# Substitutions in a nanobody against RsfS

A tryptophan on a beta strand marks this site on ribosomal silencing factor RsfS, from a PVC group bacterium. Hydrophobic and acidic residues share the strands, while loops and helical segments complete the surface.

Target sequence: MNDSNEKILNVIAQAIFDKKGSNILALDVRDVSTLTDYFVIAEGTVDRHVTSIASTILDAVKPLGLTPLHVEGKDGEWVIIDFGDILIHLFVPELREKYALESLFGKARIVDLVIDSSRKIPG

Starting nanobody: EVQLLESGGGEVQPGGSLRLSCAASGFSFRIFDMHWYRQAPGKQREWVSTIDFFGGTDYAESVKGRFTISRDNAKNTLYLQMSSLRAEDTAVYYCARSLYGSSEIDVWGQGTLVTVKP

Numbering is sequential along each chain, without an antibody scheme. The binder's CDR3 loop covers that tryptophan, Trp78, while CDR1 meets target Asp82 and CDR2 meets target Leu35. Every structure and outcome here is computed, not measured. Each mutant is made from and compared with the template, the best design so far.

## Isoleucine 31 to phenylalanine

With this substitution, the binder's predicted hold on the target loosens. In CDR1, Ile31 rests against target Ile80 and Leu87, whereas the mutant cannot be placed reliably. An aromatic ring may be too bulky for this patch. The template stays.

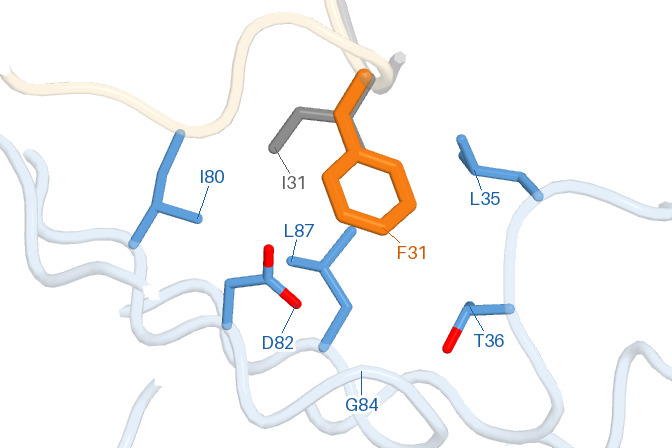
Isoleucine 31 to phenylalanine, with the old side chain gray, the new one orange, and target residues including Ile80 and Leu87 blue. In every panel, a dashed line is a polar contact in that particular model; some don't hold up in repeat predictions, and the text doesn't count them.

## Glutamate 104 to isoleucine

It seems from the prediction that this mutant binds far more strongly than the template. In CDR3, Glu104 forms a salt bridge with target Lys98; isoleucine instead lies against both Lys98 and Tyr99. Covering the lysine's hydrocarbon stem and the tyrosine ring plausibly outweighs the charge pair, although contacts also shift elsewhere. This mutant becomes the template.

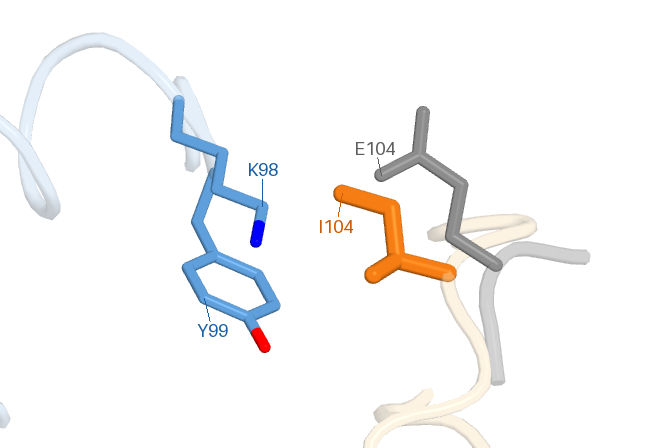
Glutamate 104 to isoleucine beside target Lys98 and Tyr99, with the old binder superimposed on the new pose.

## Leucine 99 to isoleucine, serine 102 to tyrosine

Compared with the template, this CDR3 mutant's computed binding is judged worse. Binder Leu99 touches target Trp78, His89, Tyr99 and Leu101; isoleucine here keeps only Trp78 and Tyr99. Binder Tyr102 packs against target Tyr99, which serine only grazes, and hydrogen-bonds to its backbone, but binder Ile104 loses both partners. The new ring may displace useful packing, though neither substitution is tested alone. Neither is kept.

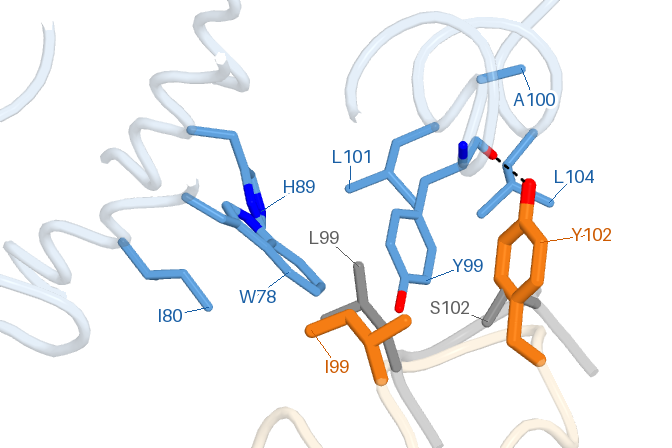
Leucine 99 to isoleucine and serine 102 to tyrosine, near target Trp78, His89 and Tyr99.

## Phenylalanine 27 to threonine, leucine 99 to isoleucine

The predicted effect of this pair on binding is favorable. In CDR1, Phe27 leans on target Glu72; threonine hydrogen-bonds to it and makes a backbone hydrogen bond with target His70. Binder Gly26 and Ser28 add backbone bonds to His70 and Glu72 respectively, and binder Phe32 gains contact with Glu72. In CDR3, Ile99 keeps all four of leucine's partners.

A small polar residue may let CDR1 settle along the target strand, but the credit belongs to the pair. Both enter the template.

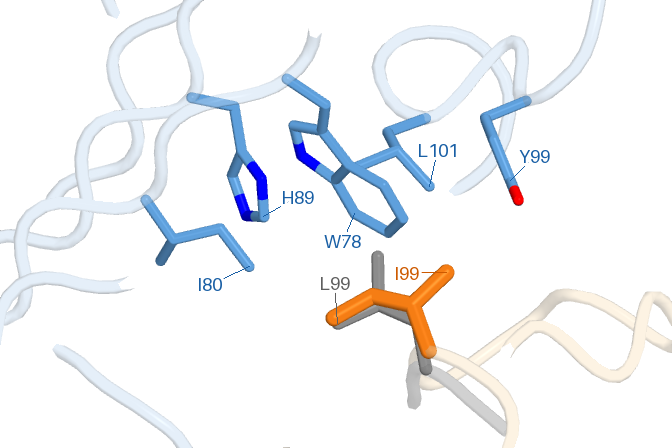
Leucine 99 to isoleucine among target Trp78, Ile80, His89, Tyr99 and Leu101.

## Threonine 27 to asparagine, serine 28 to aspartate

Consider these CDR1 substitutions together: modelled affinity falls far below the template's. Binder Thr27 and Ser28 supply hydrogen bonds to target His70, Glu72 and Asp82, and the mutant has no dependable pose. A new carboxylate between two target acids could be repelled, though asparagine may also contribute. The template stands.

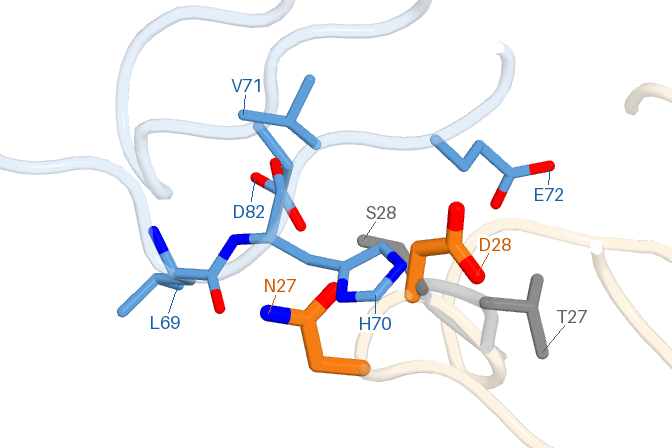
Threonine 27 to asparagine and serine 28 to aspartate, overlaid on the template's pose near target His70, Glu72 and Asp82.

## Phenylalanine 53 to leucine

In the prediction, this mutant looks like neither a better nor a worse binder than the template. Either side chain at this CDR2 position touches target Leu35, suggesting that the contact needs no aromatic ring. The template is unchanged.

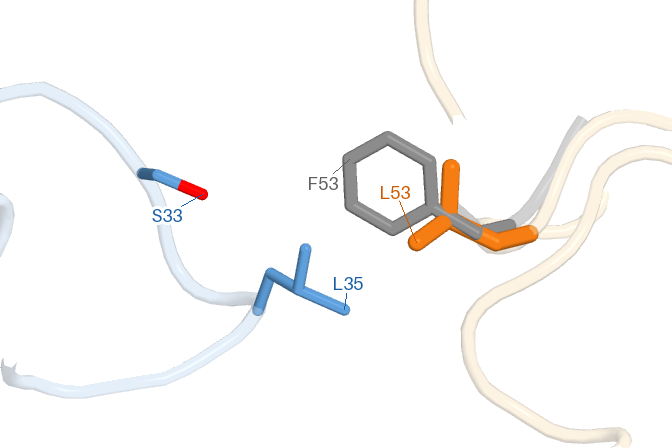
Phenylalanine 53 to leucine beside target Ser33 and Leu35.

## Phenylalanine 32 to arginine, isoleucine 104 to tryptophan

With these substitutions, the computed hold on the target loosens greatly. In the template, Phe32 contacts target Glu72, and Ile104 contacts target Lys98 and Tyr99. Arginine might seem a natural partner for glutamate, but no trustworthy pose emerges, so contacts cannot tell us which change is responsible. Both are dropped.

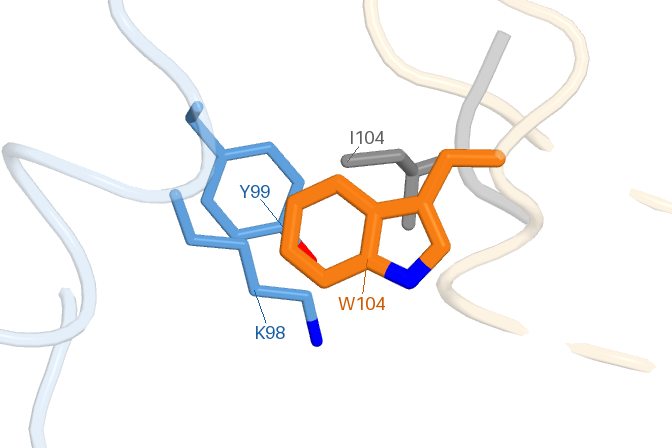
Isoleucine 104 to tryptophan, overlaid on the template's pose beside target Lys98 and Tyr99.

## Phenylalanine 32 to lysine

This mutant seems, as modelled, to bind far less strongly than the template. The binder's ring against target Glu72 is gone, and the pose becomes uncertain. Phenylalanine may support the shape of CDR1 in a way flexible lysine cannot. A nearby acid does not guarantee that a positive charge helps. Phe32 stays.

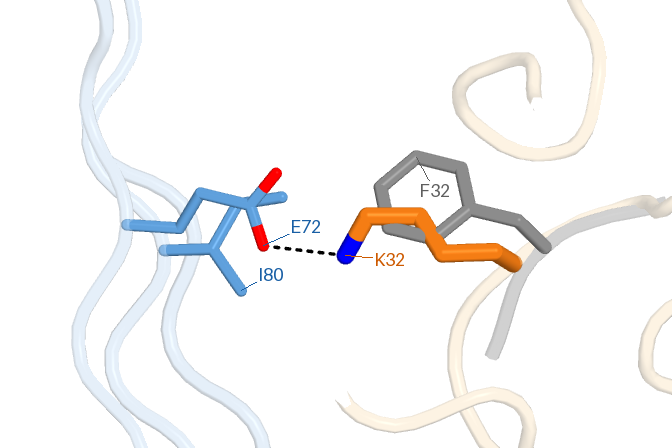
Phenylalanine 32 to lysine near target Glu72 and Ile80.

## Phenylalanine 53 to lysine, isoleucine 104 to leucine

Set against the template, this mutant's predicted binding is judged far worse. Binder position 53 still meets target Leu35, and position 104 still meets target Lys98 and Tyr99, so the contacts do not explain the drop. Charge beside a hydrophobic residue, or altered branching against the helix, could be costly. Neither substitution is retained.

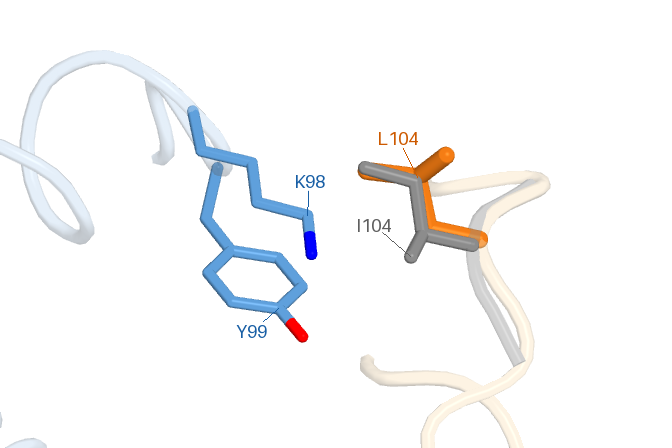
Isoleucine 104 to leucine beside target Lys98 and Tyr99.

## Serine 102 to phenylalanine

For this substitution, the computed verdict on binding is strongly unfavorable. Binder Ser102 only brushes target Tyr99, whereas phenylalanine presses against target Tyr99, Leu101 and Leu104. These added contacts do not account for the result; perhaps the ring strains CDR3. More contact need not mean a better design, and serine remains.

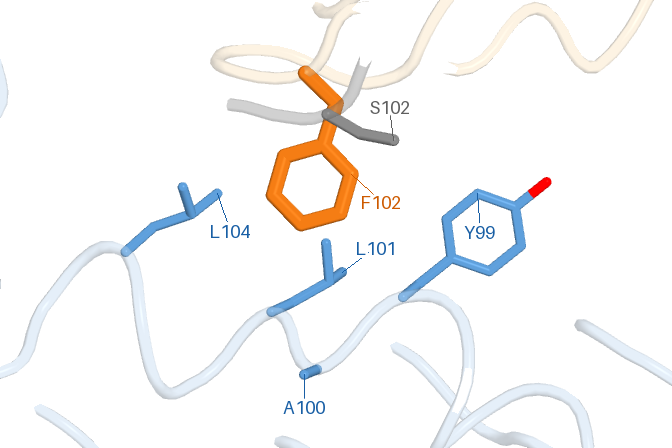
Serine 102 to phenylalanine near target Tyr99, Leu101 and Leu104.

## Phenylalanine 53 to valine

Consider valine at this CDR2 position: predicted affinity rises relative to the template. Like phenylalanine, leucine and lysine, it touches target Leu35, so the partner alone does not explain the gain. Since leucine is neutral, valine's compact, beta-branched shape may be what suits this target loop. Val53 joins the template.

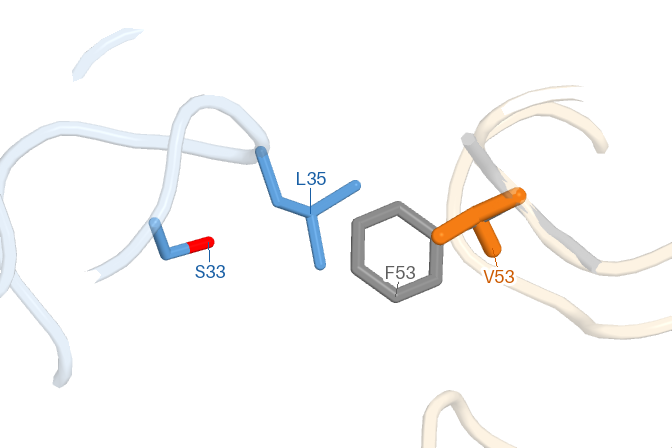
Phenylalanine 53 to valine beside target Ser33 and Leu35.

## Threonine 27 to phenylalanine, isoleucine 104 to threonine

As modelled, this mutant looks like a far worse binder than the template. Binder position 27 trades its hydrogen bonds with target His70 and Glu72 for glancing contact, and binder Ser28 loses its backbone bond to Glu72. Binder Thr104 scarcely reaches target Lys98 and Tyr99, which isoleucine covers. Two patches suffer at once, so their shares cannot be separated. The template stays.

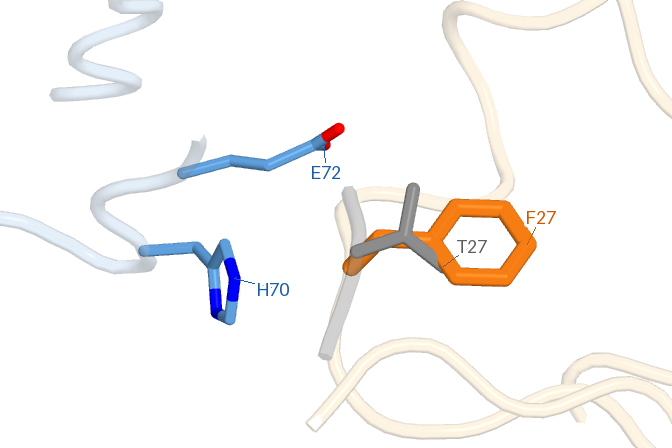
Threonine 27 to phenylalanine beside target His70 and Glu72.

## Arginine 30 to phenylalanine

With this substitution, the binder's expected grip loosens sharply. In CDR1, Arg30 forms a salt bridge with target Asp82 and a hydrogen bond to the backbone of target Leu35. Phenylalanine can make neither, and the mutant lacks a convincing pose. Arginine probably acts as an anchor, and it is kept.

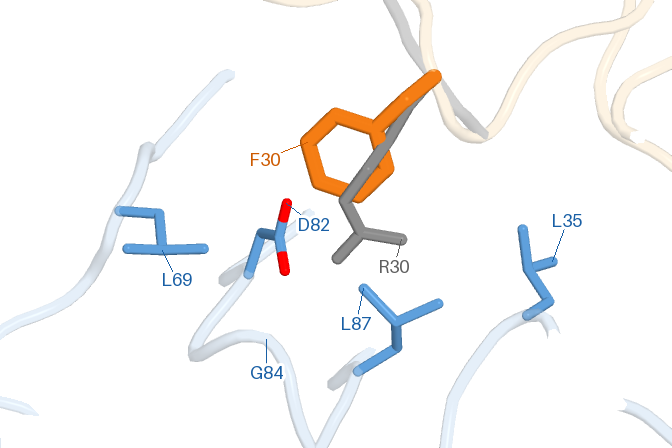
Arginine 30 to phenylalanine, overlaid on the template's pose near target Leu35, Asp82 and Gly84.

## Phenylalanine 32 to lysine, isoleucine 99 to proline

It appears from the computation that this mutant binds far less strongly than the template. Binder Phe32 meets target Glu72, and Ile99 fills the patch around target Trp78; their replacements cannot be positioned with confidence. Lysine 32 alone is already very damaging in an earlier template, so any extra cost from proline's constrained backbone is unknown. Both are discarded.

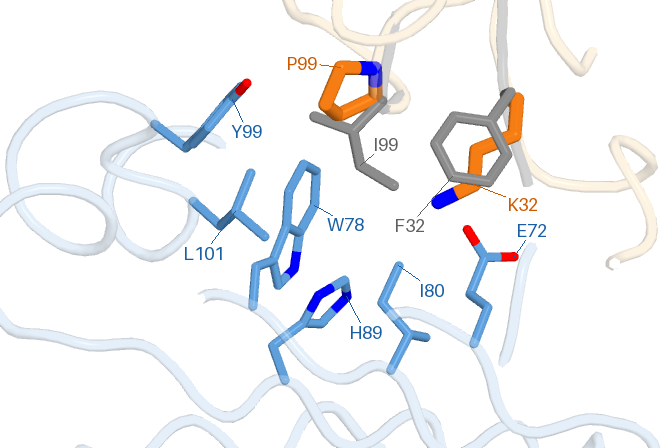
Phenylalanine 32 to lysine and isoleucine 99 to proline, overlaid on the template's pose near target Glu72, Trp78 and His89.

## Serine 28 to threonine, isoleucine 99 to leucine

Weighed against the template, this mutant's modelled binding is judged worse. Binder Leu99 keeps isoleucine's partners. Thr28 gains contact with target His70 and a hydrogen bond to Glu72, but lacks serine's bond to Asp82. Binder Thr27 also loses its bond to Glu72, and Phe32 shifts onto target Trp78 and Ile80. A disturbed CDR1 network is a plausible cause, though neither substitution is isolated. The template stands.

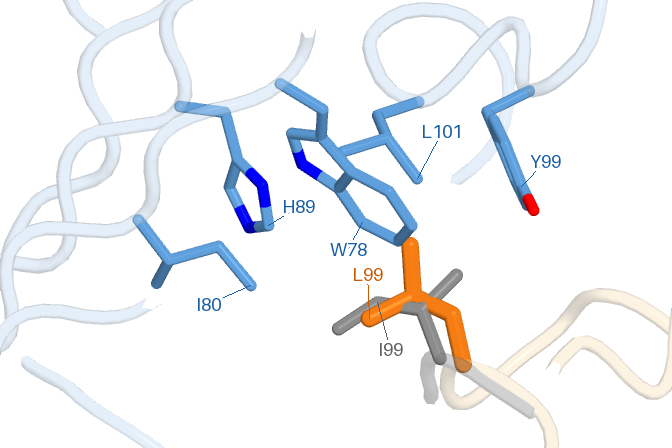
Isoleucine 99 to leucine among target Trp78, His89, Tyr99 and Leu101.

## Glycine 101 to lysine, isoleucine 104 to tyrosine

The predicted effect of this CDR3 pair on binding is unfavorable. Binder Gly101 skims target Leu104, while lysine finds no stable partner. Binder Tyr104 retains contact with target Lys98 and Tyr99. The contacts explain little, although lost glycine flexibility or added bulk could matter. Neither is carried forward.

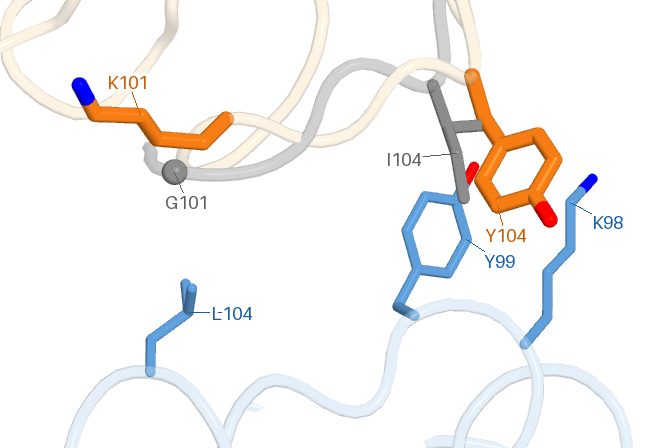
Glycine 101 to lysine and isoleucine 104 to tyrosine, near target Lys98, Tyr99 and Leu104.

## The resulting design and what the predictions favor

The best design combines phenylalanine 27 to threonine, phenylalanine 53 to valine, leucine 99 to isoleucine and glutamate 104 to isoleucine. It is predicted to bind far better than the start, with a confidently modelled interface.

Final nanobody: EVQLLESGGGEVQPGGSLRLSCAASGTSFRIFDMHWYRQAPGKQREWVSTIDVFGGTDYAESVKGRFTISRDNAKNTLYLQMSSLRAEDTAVYYCARSIYGSSIIDVWGQGTLVTVKP

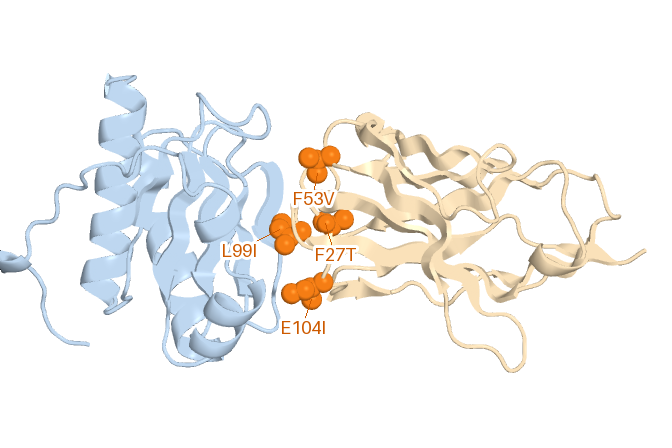
The final complex, with the target pale blue, the binder pale orange, and side chains that differ from the start as orange spheres.

Against target His70, Glu72 and Asp82, the predictions favor small hydrogen-bonding residues in CDR1, Thr27 and Ser28. Binder Arg30 and Arg97 supply salt bridges to Asp82 and Glu72 respectively, while Ile31 and Phe32 provide packing.

Elsewhere they favor modest, branched hydrophobic side chains: Val53 against target Leu35, Ile104 against target Lys98 and Tyr99, and an aliphatic residue at binder position 99 over target Trp78, where isoleucine's advantage over leucine is unproven. Binder Phe54 and Tyr100 add aromatic contacts around target Leu35 but are never varied.

The predictions disfavor phenylalanine at binder positions 30, 31 and 102, lysine at 32, and glutamate at 104. Paired substitutions also suggest, less firmly, avoiding an acid at 28, lysine at 53, and large rings at 27 or 104.